Designing a minibinder for 8-oxo-dGTP diphosphatase

The target is an Actinomycetes 8-oxo-dGTP diphosphatase, or possibly one domain of it: MTRRLVVATAIVDSLDRPTRLLAARRSRPVELAGRWEFPGGKAEPGEAPVDAVHREIREELGVTITLGDEIVGPDDGGWIITDRHVLRLWFATVDQGEPVPLVEHDALEWLTPDTLWTVDWLDGDVRIVEALAPQLTPAG

The starting binder has 65 residues: PTEEEAIELLKEALEKMKQGENAEMWYLIAIDIYEDYKDEGYEPSPEMKELMEEVREILRKARNQ

On the target, the site includes a nonpolar patch at P29 and L32, flanked by E31 and R35, and a stretch from I81 to H85. Basic R4 and K42 and a segment from D120 to G124 complete it. The binder faces the site mainly with helix 2, supported by helices 1 and 3.

All structures and effects on binding here come from computer prediction, not measurement. Each variant is built on the working design, the best so far, and compared with it. Swaps are always in the binder.

1. What do L28V and I29T do together, when L28 touches target P29 and L32, and I29 touches target T82 and H85? Predicted affinity is about the same, so the starting sequence remains the working design. V28 only grazes target L32, while T29 hydrogen-bonds to target T82 and meets R84 and H85. A loss and a gain may cancel.

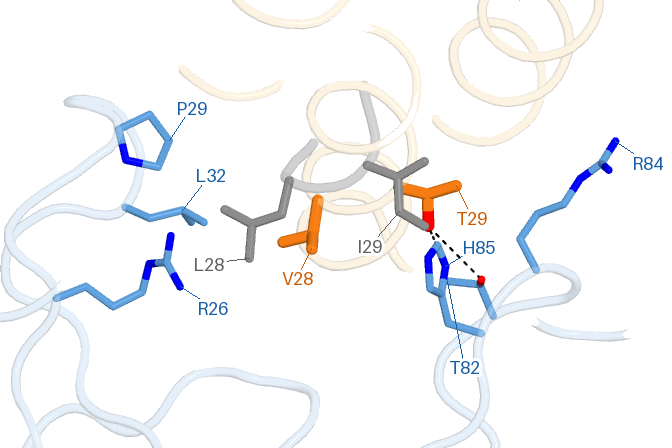
L28V and I29T near target R26, P29, L32, T82, R84 and H85, with old side chains gray, new ones orange and target residues blue. These views use one predicted model apiece and draw its polar contacts as dashes; some don't hold up in repeat predictions, and the text doesn't count them.

2. Y27, in helix 2, lies against target P29 and E31 and hydrogen-bonds to the latter, so how does Y27F fare? It is favored by the calculation and is kept. F27 retains both neighbors and adds target L32, and binder I31 reaches target P29. Without its hydroxyl, the ring probably settles better on the nonpolar patch.

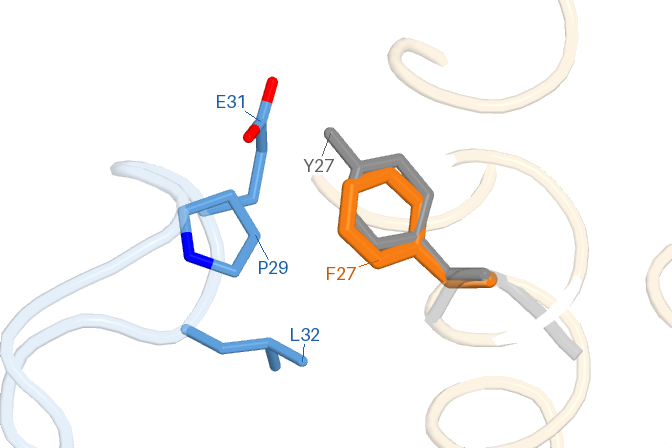
Y27F beside target P29, E31 and L32.

3. What follows from L28I, at a helix 2 leucine that now touches just target L32? The prediction hardly moves, and leucine stays. I28 meets the same residue, suggesting that either branching pattern fits. Elsewhere, binder D32 loses its salt bridge to target K42, while binder E12 escapes the like charge of target D83.

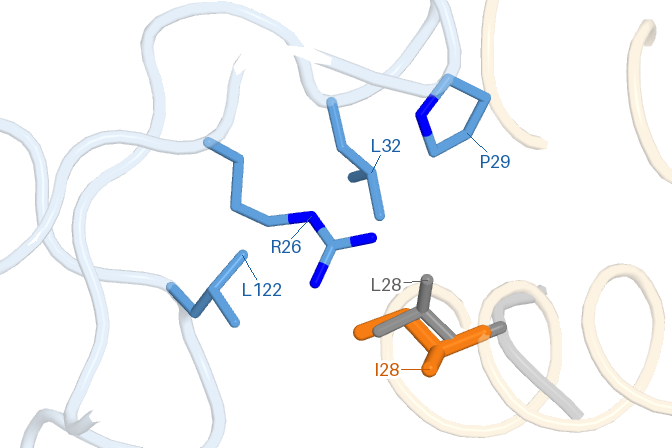
L28I with target R26, P29, L32 and L122.

4. In helix 3, R60 forms a salt bridge with target E31; what does R60L do? Predicted affinity holds level, and the swap is not adopted. Leucine scarcely reaches the glutamate, so this ion pair seems to contribute little, perhaps because binder R56 also pairs with it.

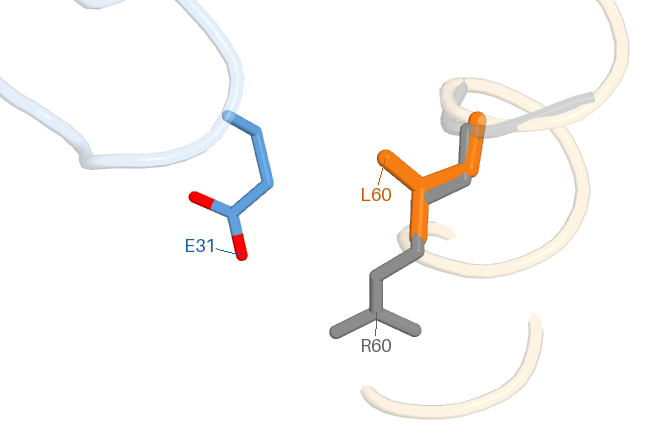
R60L and target E31.

5. How does F27I compare, given that the ring rests on target P29, E31 and L32? It comes out behind in the prediction, and F27 stays. The binder cannot be placed reliably, so its new contacts are unknown. A short, branched side chain presumably cannot cover the surface that either aromatic ring does.

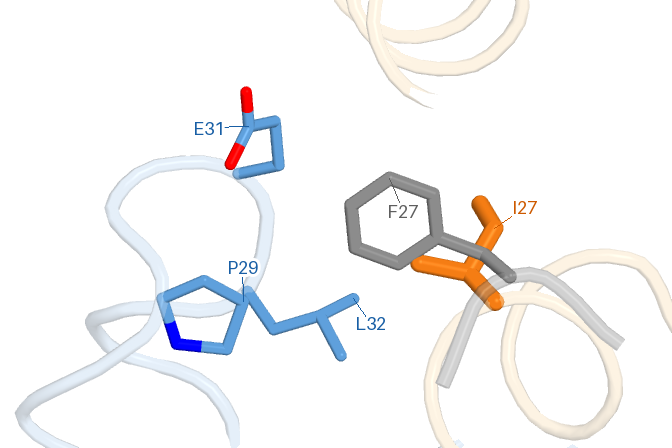
F27I alongside target P29, E31 and L32.

6. E24, early in helix 2, touches target L32, L122 and D123, pairs with R35 and hydrogen-bonds to the D123 backbone, despite that residue's like charge. What happens with E24P? The swap is predicted to weaken binding and is dropped. No trustworthy arrangement of the complex emerges. Proline can supply neither polar interaction and may also disturb the helix.

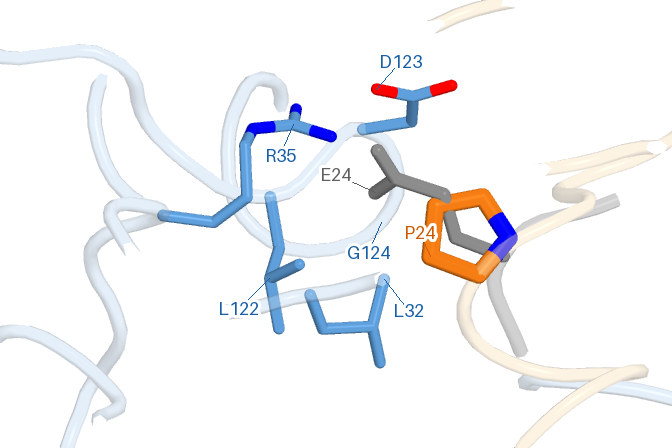
E24P with target L32, R35, L122, D123 and G124.

7. What comes of L59Y, where the helix 3 leucine leans on target E31 and L32? Predicted affinity rises, and Y59 joins the working design. Tyrosine keeps both contacts and hydrogen-bonds to target R35. Salt bridges also appear from binder D36 to target K42 and from binder R63 to target D120, and binder M25 meets target G124. The benefit may therefore be spread across the interface.

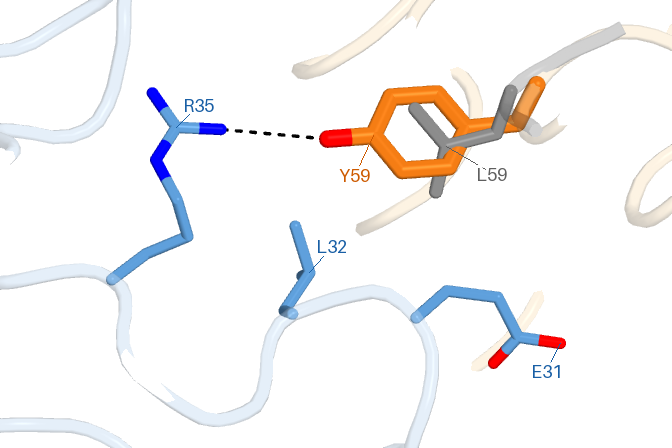
L59Y beside target E31, L32 and R35.

8. With Y59 in place and L28 still against target L32, what does L28I do? The calculation has no clear preference, so leucine remains. Isoleucine again makes the same contact, which suggests that this position is insensitive to the exact shape of an aliphatic side chain.

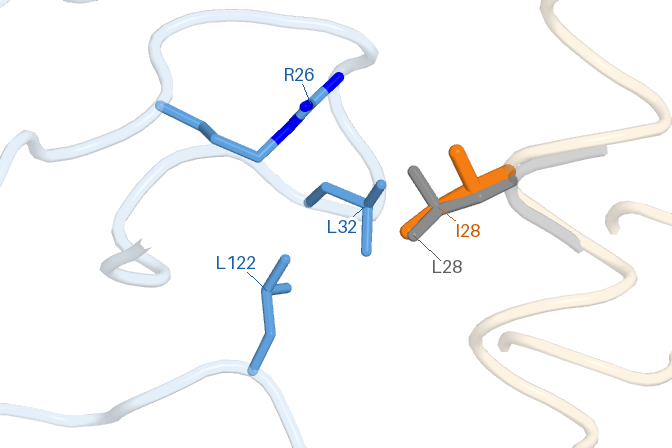
L28I near target R26, L32 and L122.

9. Q19 in helix 1 has no lasting target contact, and I31 in helix 2 touches target P29; how do Q19A and I31H fare? The variant ties in the prediction and is set aside. A19 also has no partner, and H31 lies against the same proline. The histidine ring can apparently stand in for isoleucine.

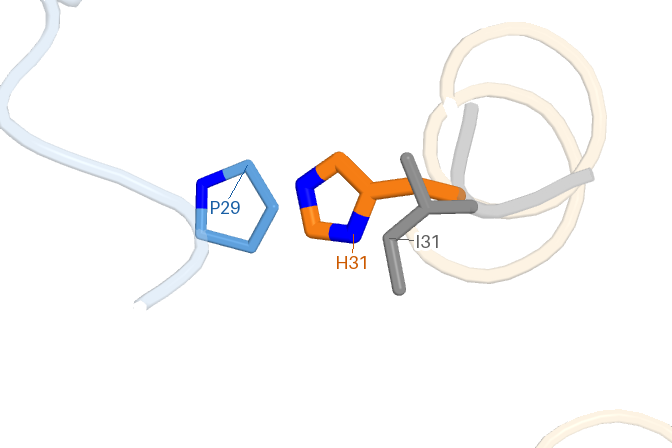
I31H and target P29.

10. What is the effect of I29H, at a helix 2 residue resting on target T82 and H85? Predicted affinity is essentially unchanged, and I29 stays. Histidine touches and hydrogen-bonds to target H85 but leaves T82. Gaining a polar bond while giving up some packing may be an even trade.

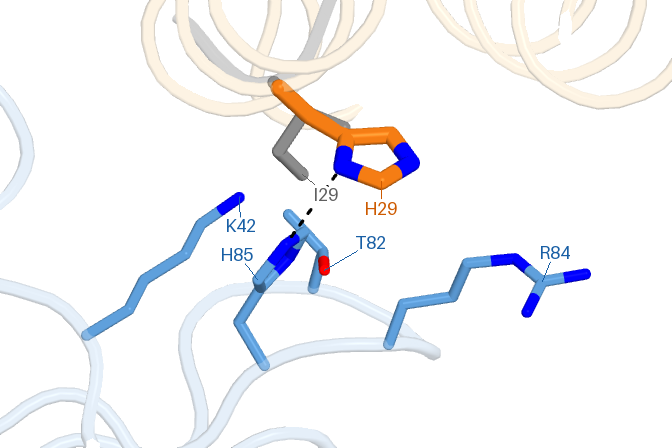
I29H among target K42, T82, R84 and H85.

11. In helix 3, R56 pairs with target E31, while R63 pairs with target D120 and lies against the similarly charged R35. What do R56L and R63P do? Together they are disfavored by the calculation, and both arginines stay. L56 just brushes target E31, P63 has no stable partner, and binder Y59 loses its bond to target R35. Lost salt bridges or a helix distorted by proline could be responsible, and this variant cannot separate them.

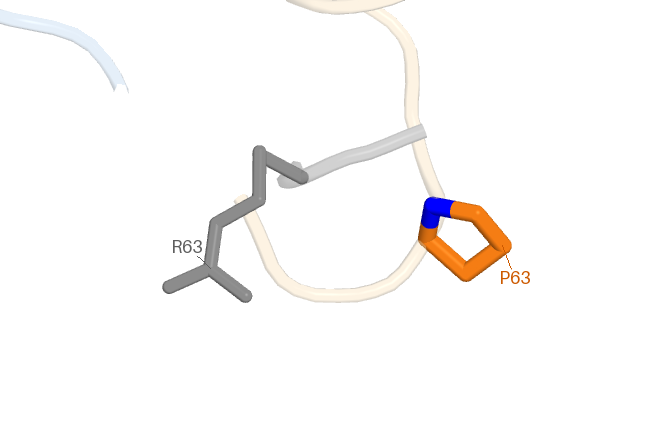
R63P, with the previous binder overlaid on the new pose.

12. L9 in helix 1 touches target R84, and M25 in helix 2 touches target I81 and G124; what follows from L9I with M25A? Predicted affinity is higher, and both swaps are kept. I9 still meets target R84, while A25 only skims I81 and T82. Binder E24 gains a hydrogen bond to the target G124 backbone, though it leaves L32. A smaller residue at 25 may let helix 2 sit better, but neither swap is tested alone.

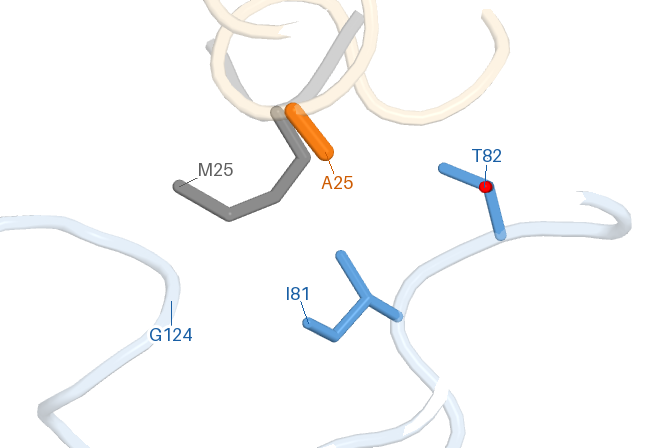
M25A with target I81, T82 and G124.

13. How do W26N and I29V fare in helix 2, where both old residues contact target T82 and R84, and I29 also reaches target H85? The pair comes out ahead in the prediction and is carried forward. N26 makes no consistent contact, V29 keeps target T82 and R84, and binder A25 and L28 now settle against T82. Less bulk plausibly lets the helix approach this strand, although credit belongs to the pair. Binder E12 gives up its salt bridge to target R84, and binder N22 its bond to the target I81 backbone.

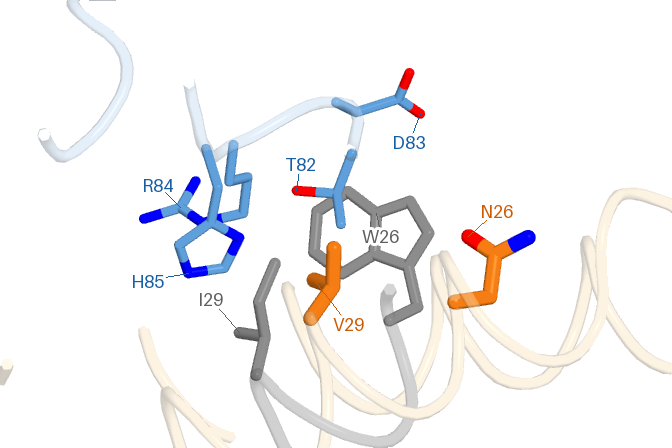
W26N and I29V near target T82, D83, R84 and H85.

14. E24 bonds to target R35 and the D123 backbone amid L32 and L122, while Y59 bonds to target R35 and touches E31 and L32. What happens with E24R and Y59N? Predicted affinity falls sharply, and neither is kept. R24 pairs with target D123, N59 loses contact, and the binder shifts, taking its F27 off target P29 and L32. Removing both partners of target R35 and bringing a positive charge near it is a likely cause, though each swap's share is unknown.

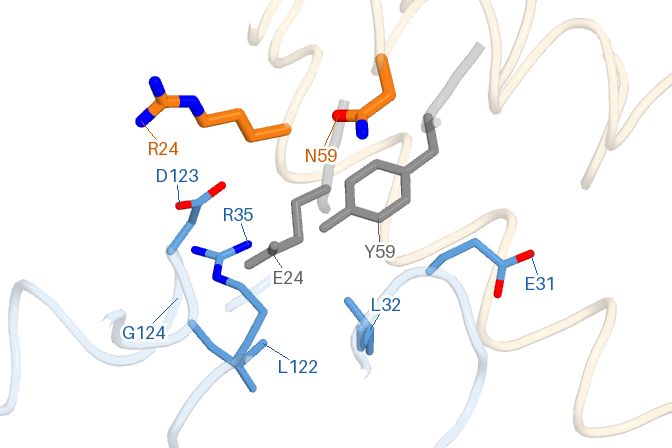
E24R and Y59N with target E31, L32, R35, L122, D123 and G124.

15. What does I33E do at a helix 2 position with no persistent target contact? Predicted affinity is lower, so I33 stays. E33 finds no partner either, but binder A25 and L28 leave target T82, and binder E24 leaves target L32. Direct contacts do not explain the result; the charge may alter how the helix sits.

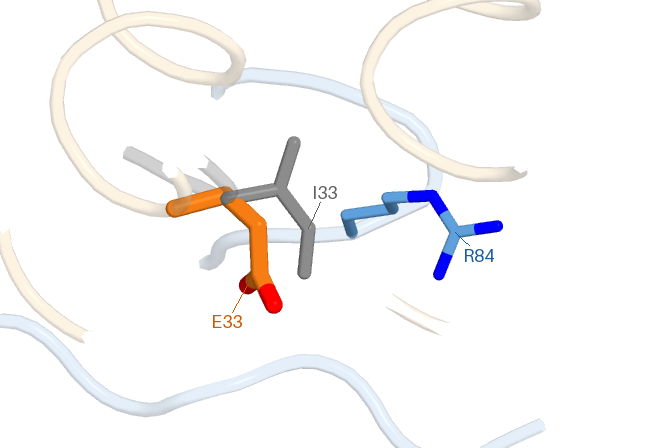
I33E and target R84.

16. R56 lies against target E31 and forms a salt bridge with it, so how does R56E compare? It comes out about even in the prediction, and arginine is retained. E56 still touches the target glutamate despite their like charges. This salt bridge appears dispensable, which points tentatively to R63P as the problem in variant 11.

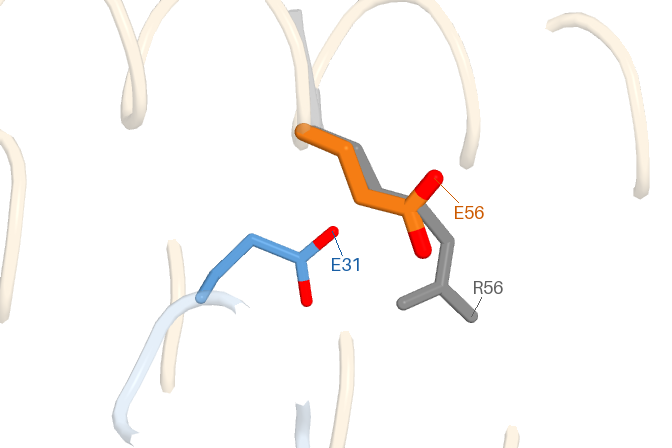
R56E beside target E31.

17. What results from V29Q, where valine contacts target T82 and R84? Predicted binding is much the same, and V29 stays. Glutamine keeps those contacts and hydrogen-bonds to target T82 and the backbone of D83 and R84. The new bonds may only repay the cost of stripping water from the amide.

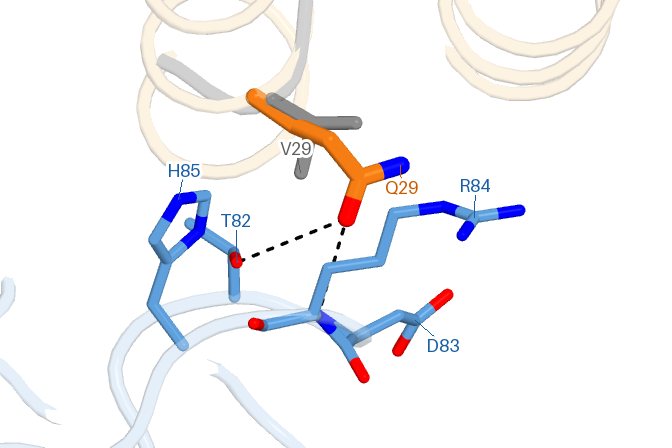
V29Q among target T82, D83, R84 and H85.

18. Y59 touches target E31 and L32 and hydrogen-bonds to R35; what does Y59S do? The calculation shows little difference, and tyrosine remains. Serine touches only target E31. The contacts do not explain this tolerance, but it suggests that the ring and its hydrogen bond are not essential in this background, and that E24R may have mattered more in variant 14.

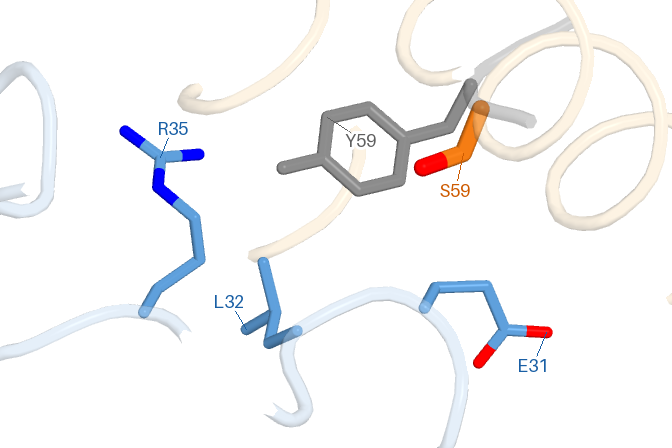
Y59S with target E31, L32 and R35.

The best design is variant 13, which carries L9I, M25A, W26N, Y27F, I29V and L59Y. It comes out far ahead of the start in the prediction, with a confidently modelled interface.

Its sequence is: PTEEEAIEILKEALEKMKQGENAEANFLVAIDIYEDYKDEGYEPSPEMKELMEEVREIYRKARNQ

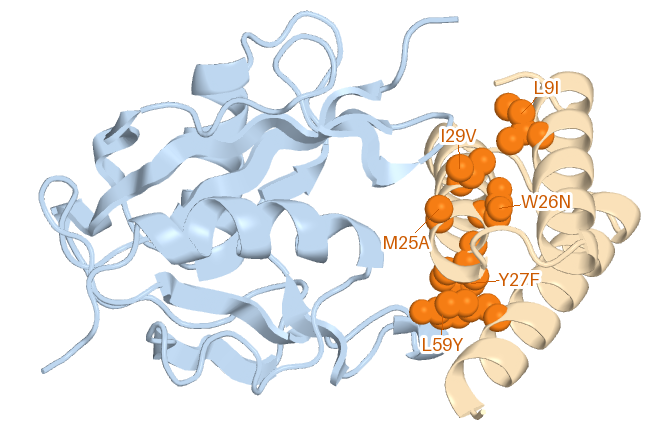
The final complex, with the target pale blue, the binder pale orange and side chains that differ from the start shown as orange spheres.

The predictions favor a binder anchored by helix 2, with glutamate at 24 to engage target R35 and the D123 backbone, and phenylalanine at 27 to cover target P29, E31 and L32. Along the target's I81 to H85 stretch, they favor reduced bulk at binder positions 25, 26 and 29, although those gains come from paired swaps. Binder D32 and D36 complement target R4 and K42, and binder K16 pairs with target D83, but none is tested directly.

On helix 3, tyrosine at 59 is favored over leucine, though serine later does about as well. Binder positions 28 and 29 tolerate several side chains, and extra hydrogen bonds from 29 bring no predicted gain. Either salt bridge to target E31, from binder R56 or R60, can be lost on its own. The predictions argue against proline at 24, isoleucine at 27 and glutamate at 33, and, less certainly because they come with other swaps, arginine at 24 and proline at 63.